# Tuning a minibinder against a Sphingomonas RES domain protein

The target was a RES domain-containing protein from Sphingomonas.

Target sequence: MRLWRISDWLTLDGVGGLTVGGRWHHAGRPIVYAADSSALALLEVLVHQHRAVRPAPYQLLEVEAPDDLAITDWPAGQDQHDAPFTADWGDAFLRAATTPLARVPSVIAPASWNYLLNPLHPDAARVRIVQAARWPWDARLFGRG

Starting minibinder: MELNDKAMEALIKRGKIPDKESIYIALKRAKKVNPEAAEIVEEILSNPNPTPEELDEVISYFKIQGGGIIF

Backbone model:
Amino acid sequence: MRLWRISDWLTLDGVGGLTVGGRWHHAGRPIVYAADSSALALLEVLVHQHRAVRPAPYQLLEVEAPDDLAITDWPAGQDQHDAPFTADWGDAFLRAATTPLARVPSVIAPASWNYLLNPLHPDAARVRIVQAARWPWDARLFGRG
Amino acid sequence: MELNDKAMEALIKRGKIPDKESIYIALKRAKKVNPEAAEIVEEILSNPNPTPEELDEVISYFKIQGGGIIF
């Protein structure tokens, strides 16, 4: 399957997760976030953009994850907006290391999915960046005046 | 470079960052890909009383530039 990530780093080592937490992990473990479409990847970046930090042109990564990789699904009926619980769940996924991937809902785009890659899982090496391209930001995306 | 201790403590609390060393590591990584934005972040963190908006700008920078996208 194809996953999409915006990053200036041409690696899937996830070392940024050691220093900064997110919705699906507490800081202290490597993790890679990827979206099920390039449009979703762009939306996820845009909700974190702030006007004082000027963005460089973004680098879009096309990521291949072989279809036979095991995936842990976010449990039906759990509240994906419960931020302490979502981060605890992602940490449990990373610690358990039973699958290389987890599938989690996007909290900004209904019926859309993000994937968590555990870089420390043995099968993570089968997930690869297959293409990277730089794109200019459309100025209309930042015109919040 | 010398960041302000009060600013770093506020960032740790607001951004749930583990410690001051993690701030320096994240900033060093982010500088490699966007040195102009890194100068702005350093100015914010040199101020002993950054605003919540300024702290959120630093957290956003670290999520996007310092480690790749973290949702």

All structures and binding effects described here were predicted by computer, not measured in a lab.

## 1. V33I, N34D, E57K

In the starting binder, our first reference, Val33 rested on the target's Asp8 and Trp9, Asn34 hydrogen-bonded to its Arg54 backbone, and Glu57 leaned on its His50. Modeling suggested that these mutations loosened binding. No reliable pose emerged, and the loss could not be pinned on any one change.

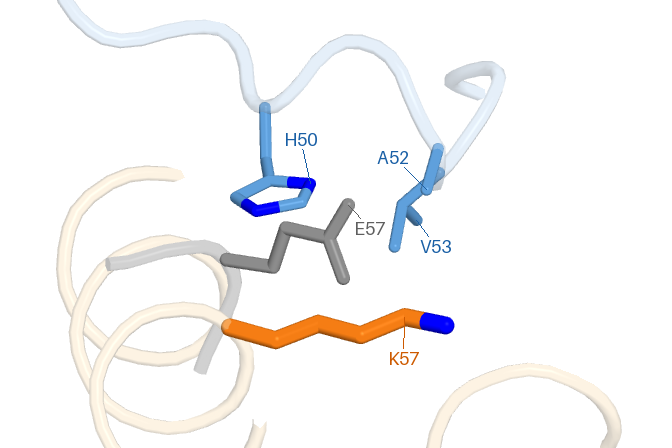
E57K, with the old side chain in gray, the new one in orange, and target His50, Ala52 and Val53 in blue. Dashes in these pictures mark polar contacts in a single prediction; the description keeps to bonds found in a majority of the models.

## 2. Q65E

Gln65, in the binder's fourth helix, only grazed target Trp9. This mutant was predicted to bind better and became the reference. Glu65 also brushed target Val53 and Pro55, while binder Ile70 left target Val20. Such faint new contacts did not explain the gain.

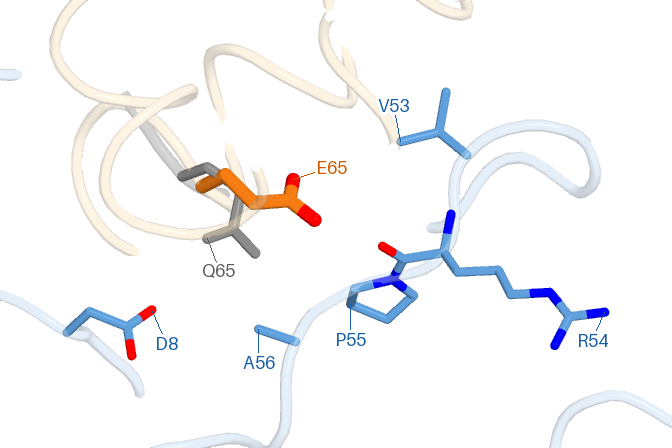
Q65E near target Asp8, Val53 and Pro55.

## 3. R29V, N34W, I69L

Binder Arg29 lay against target Trp9, and Asn34 skimmed target Arg54 through Ala56. In the binder's tail, Ile69 touched target Ile6 and Val45, its backbone hydrogen-bonding to target Arg5. Predicted engagement fell far below the reference, with no dependable pose to show why.

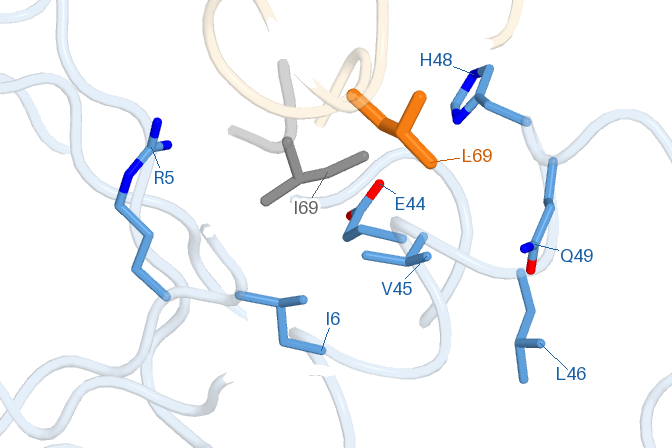
I69L among target Arg5, Ile6 and Val45.

## 4. I69N

This mutation put a polar amide where binder Ile69 met target Ile6 and Val45. The modeled complex pointed to looser binding. The pose shifted: Asn69 lost the backbone bond to target Arg5 and sat on target Tyr33, which binder Ile70 left for target His48. Asparagine was probably a poor match for the original nonpolar patch.

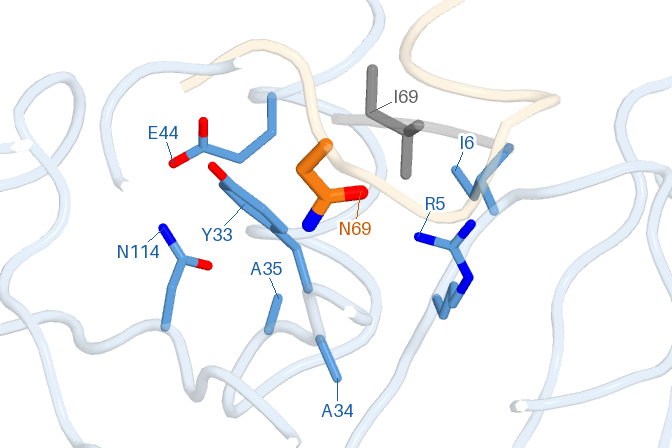
I69N with target Arg5, Ile6 and Tyr33.

## 5. A26S, F71E

Binder Ala26 just reached target Thr19. The terminal Phe71 made a backbone hydrogen bond with target Arg23 and nestled among the target's Tyr33, Ala34, Ala35, Glu44 and Asn114. The prediction for this pair was worse binding.

In a shifted pose, Ser26 hydrogen-bonded to Thr19 and binder Arg29 formed a salt bridge with target Asp13, but Glu71 hardly met Arg23. The new bonds apparently could not make up for the tail's lost contacts.

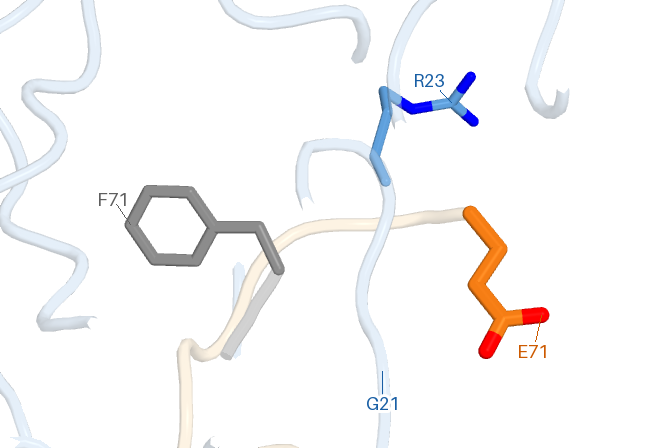
F71E near target Gly21 and Arg23, with the old binder overlaid on the new pose.

## 6. I25L, A26K, I70P

Binder Ile25 pressed on target Thr19, Ala26 grazed it, and Ile70 lay against target His25 and Tyr33. Computed engagement was greatly reduced, and no trustworthy pose was found. Proline may have distorted the tail, though the two helix mutations could also have contributed.

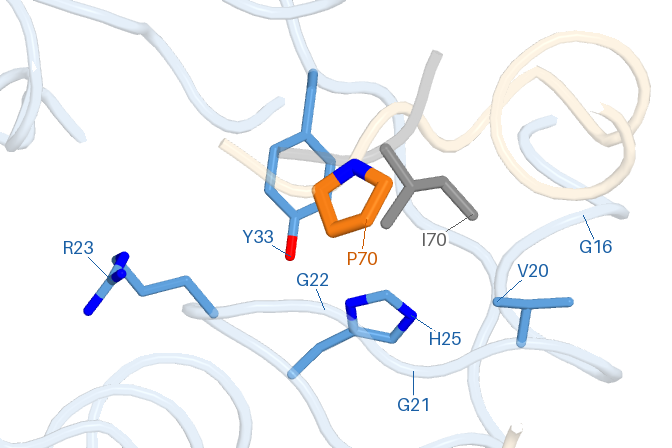
I70P beside target Arg23, His25 and Tyr33.

## 7. V33R

Val33, in the binder's second helix, sat against target Asp8 and Trp9. The model suggested that arginine here weakened binding. Without a credible pose the cause was uncertain, but a long, charged side chain may not have fitted, even beside an aspartate.

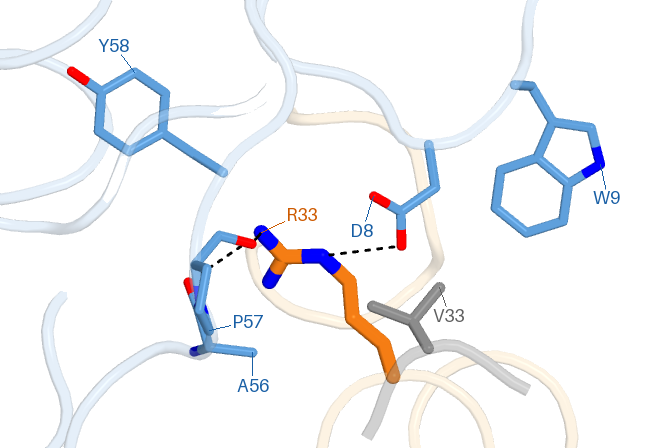
V33R near target Asp8, Trp9 and Tyr58.

## 8. A37L, I64K, I69K

Binder Ala37 brushed target Val53, Ile64 contacted target His48 and Gln49, and Ile69 met target Ile6 and Val45. This mutant was expected to bind far worse. It had no reliable pose, but trading two hydrophobic interface residues for charged lysines was a plausible cost.

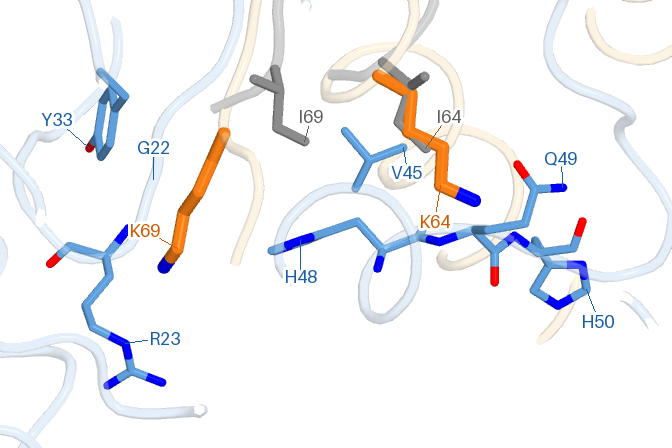
I69K and I64K, overlaid on the earlier pose, with target Tyr33, Val45 and His48.

## 9. E65H, I69V, F71P

Binder Glu65 lightly touched target Trp9, Ile69 lay on target Ile6 and Val45, and Phe71 occupied the patch around target Tyr33. Predicted engagement dropped below the reference, and the binder's placement was uncertain. Losing the aromatic ring may have mattered, but its effect was not isolated.

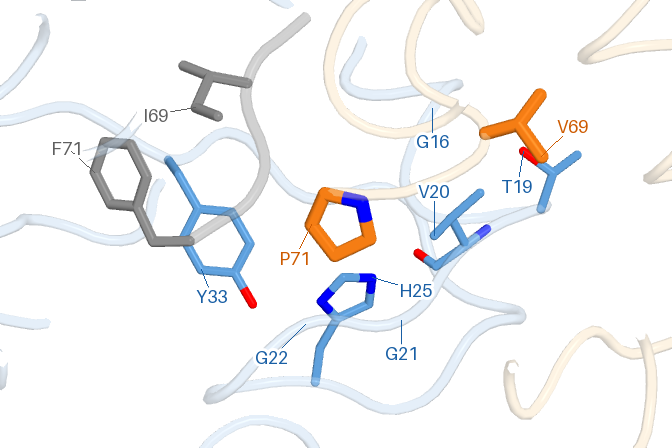
F71P and I69V, overlaid on the earlier pose, with target Val20, His25 and Tyr33.

## 10. E57Y

Glu57, in the binder's fourth helix, leaned on target His50. The modeled complex indicated that tyrosine loosened binding. Tyr57 kept that contact and added target Val53, but binder Glu65 now sat close to target Asp8. Repulsion between those acids may have outweighed the extra packing.

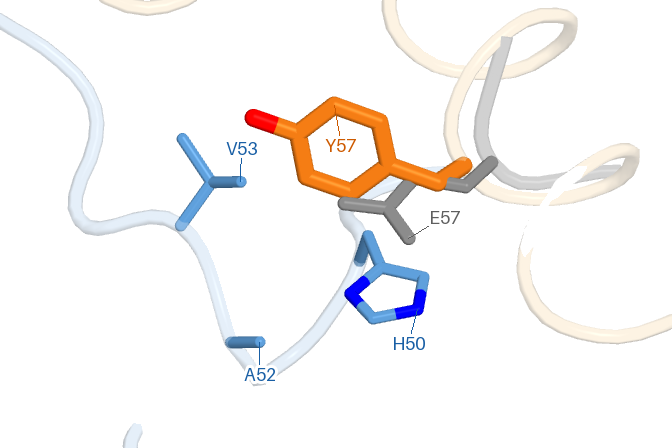
E57Y beside target His50, Ala52 and Val53.

## 11. K16Y, I17Y, E57H

In a binder loop, Lys16 skimmed target His26 and Ala27, and Ile17 skimmed target Thr19 and Ala27. Binder Glu57 still met target His50. This combination was predicted to bind much worse, and it gave no convincing pose from which to read a cause.

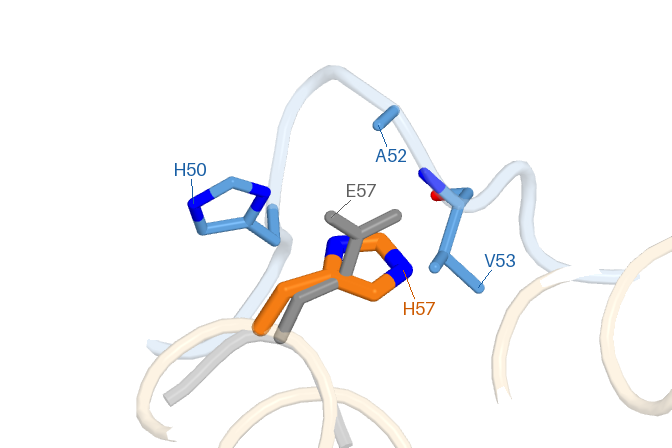
E57H, overlaid on the earlier pose, with target His50, Ala52 and Val53.

## 12. G68V, I70A, F71E

In the binder's tail, Gly68 hovered by target Arg5, Ile6, Ser7 and Trp9, while Ile70 and Phe71 both rested on target Tyr33 and its surroundings. Predicted engagement improved greatly, and this mutant became the reference.

The pose shifted and the tail changed partners. Val68 took over Ile70's place on target His25 and Tyr33, Ala70 moved onto target Tyr33 and Asn114, and Ile69 gained target His48. Glu71 formed a salt bridge with target Arg23, a hydrogen bond to His48, and backbone hydrogen bonds to target Glu44, Ser106 and Val107.

F71E had also appeared in the unsuccessful mutant 5. Here, its altered neighbors probably let the tail slide until the acid found polar partners, so the credit belonged to the combination.

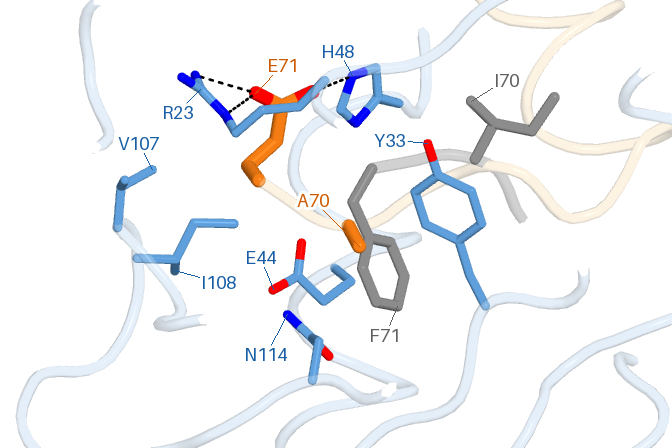
F71E and I70A with target Arg23, Tyr33, His48 and Val107, the old binder overlaid on the new pose.

## 13. I69V

Binder Ile69 now lay against target Glu44 and His48. Modeling suggested that valine tightened binding, and it was carried forward. Val69 kept both contacts and added target Val45, although binder Glu71 lost its bond to target Ser106. Being one carbon smaller may have let the side chain seat more snugly.

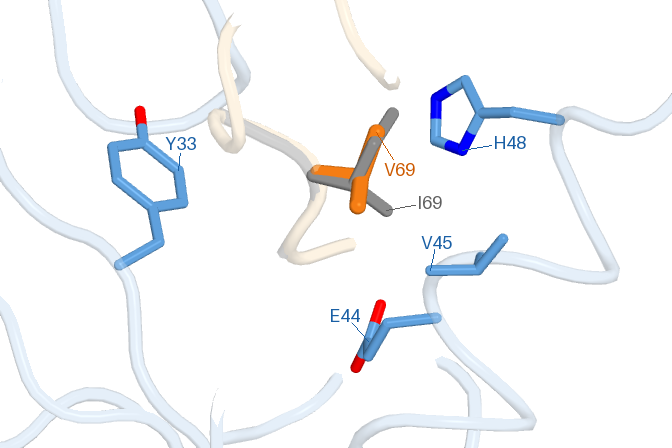
I69V among target Glu44, Val45 and His48.

## 14. A26S

Ala26, in the binder's second helix, only brushed target Thr19. This mutant was predicted to bind about as well as the reference and was not kept. Ser26 hydrogen-bonded to Thr19 and binder Glu57 formed a salt bridge with target Arg51, while binder Ile40 left target Val53. The gains and losses may have canceled out.

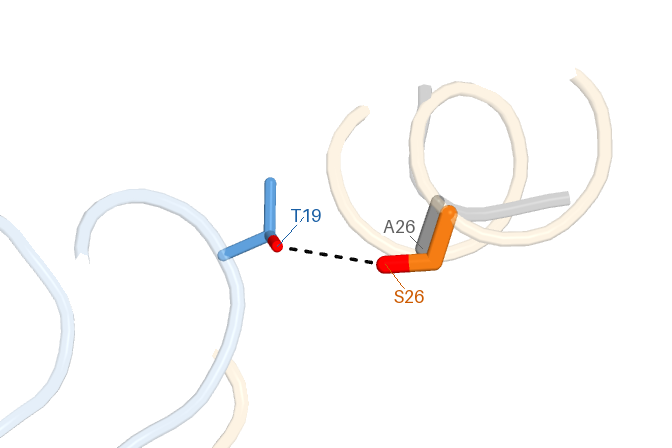
A26S beside target Thr19.

## 15. I40V, A70L

Ile40, in the binder's third helix, touched target Val53, and Ala70 sat on target Tyr33 and Asn114. Computed engagement was reduced. Val40 made only glancing contact, and although Leu70 added target Ala34 and Glu44, binder Ile64 lost target Val45. Crowding in the tail or thinner packing from the helix could each have been responsible.

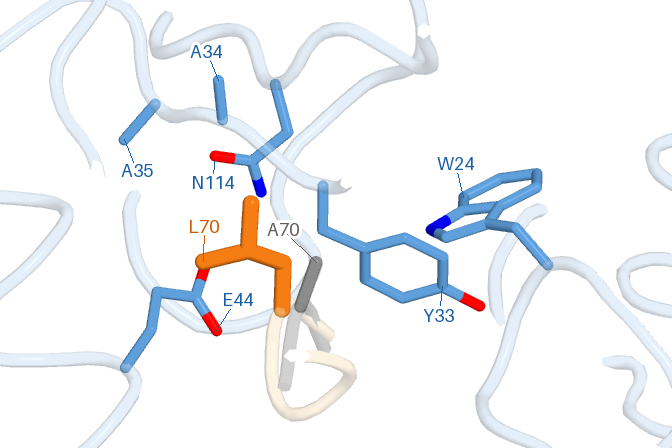
A70L among target Tyr33, Ala34, Glu44 and Asn114.

## 16. A26S, A30L

In the binder's second helix, Ala26 grazed target Thr19, while Ala30 had no consistent target contact. The modeled complex suggested tighter binding, and the pair joined the reference.

Ser26 again bonded to Thr19 and binder Glu57 again paired with target Arg51, while some packing on target Val20 and Val53 disappeared. Since A26S alone had been neutral, Leu30 seemed to make the difference, yet it found no lasting target contact either. It may have steadied the binder's own fold.

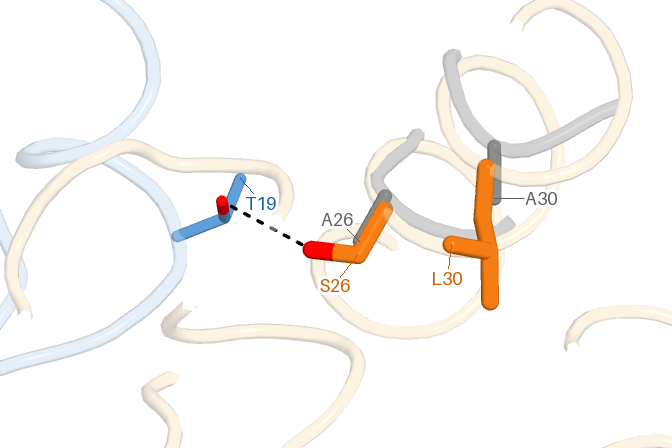
A26S and A30L with target Thr19.

## 17. E71K

Binder Glu71 held a salt bridge to target Arg23 and a hydrogen bond to target His48. With its charge reversed, the mutant was expected to bind worse. Lys71 kept the backbone bonds to target Glu44 and Val107 but lost the salt bridge and the His48 hydrogen bond, suggesting that the acidic side chain itself mattered in this pose.

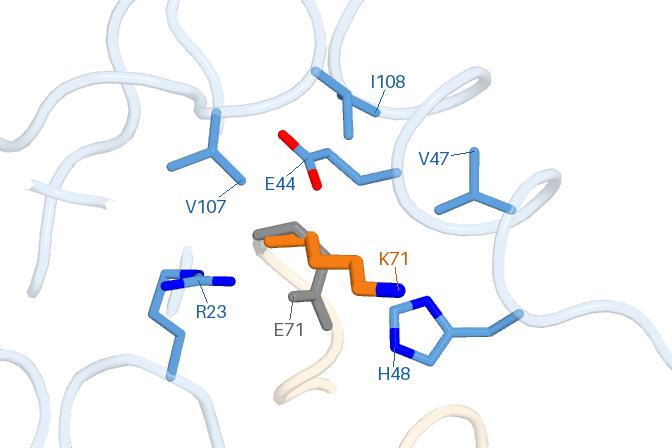
E71K among target Arg23, His48 and Val107.

## 18. I44V

Ile44, in the binder's third helix, scarcely reached target Arg51. Predicted engagement was comparable to the reference, which stayed unchanged. Val44 had no persistent target contact, so this position probably contributed little to the interface.

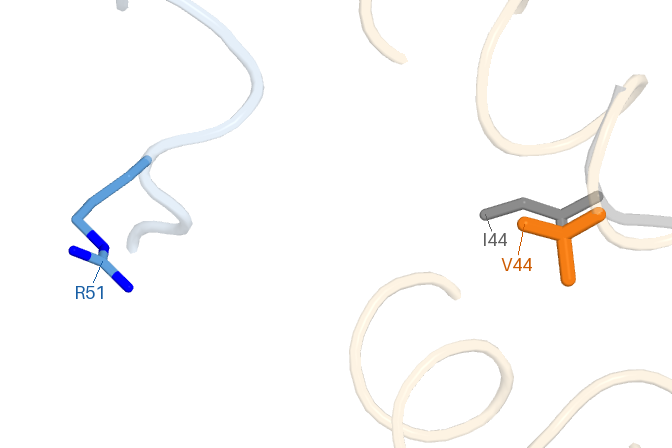
I44V near target Arg51.

## 19. E65W

By now, binder Glu65 was hydrogen-bonded to target Trp9. The model indicated that tryptophan loosened binding sharply. Trp65 merely skimmed target Asp8 and Trp9, and binder Val68 came off target Tyr33. The bulky ring gave up the hydrogen bond and may also have unsettled the nearby tail.

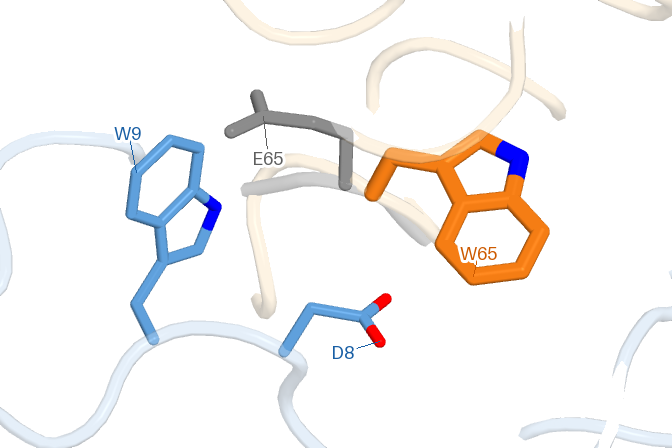
E65W beside target Asp8 and Trp9.

## The final design and what this target wants

Mutant 16 was the best design overall, with a confidently modeled interface and far better predicted binding than the start. It carried A26S, A30L, Q65E, G68V, I69V, I70A and F71E.

Final sequence: MELNDKAMEALIKRGKIPDKESIYISLKRLKKVNPEAAEIVEEILSNPNPTPEELDEVISYFKIEGGVVAE

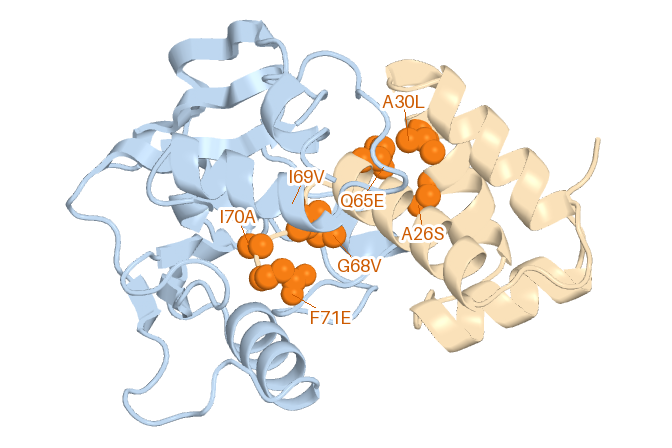
The final complex, with the target in pale blue, the binder in pale orange, and side chains changed from the start as orange spheres.

The predictions favored a binder tail of compact nonpolar residues ending in an acid. Val68 covered target His25 and Tyr33, Val69 met target Glu44, Val45 and His48, and Ala70 fitted against target Tyr33 and Asn114. With those neighbors in place, Glu71 paired with target Arg23 and hydrogen-bonded to target His48, Glu44 and Val107.

In the binder's fourth helix, the models favored Glu65 bonding to target Trp9, hydrophobic Ile64 on target His48, and acidic Glu57 beside target Arg51. The second helix placed Arg29, Lys32 and compact Val33 on target Trp9, and Ile25 and Ser26 on target Thr19, with Leu30 apparently helping indirectly.

The predictions argued against lysine at binder position 71, arginine at 33, tyrosine at 57, tryptophan at 65 and, in the earlier pose, asparagine at 69. Tail prolines also fared poorly, though they were only tried alongside other mutations. Above all, the models favored treating the tail as a unit, since the same terminal glutamate found almost nothing in one setting and a network of partners in another.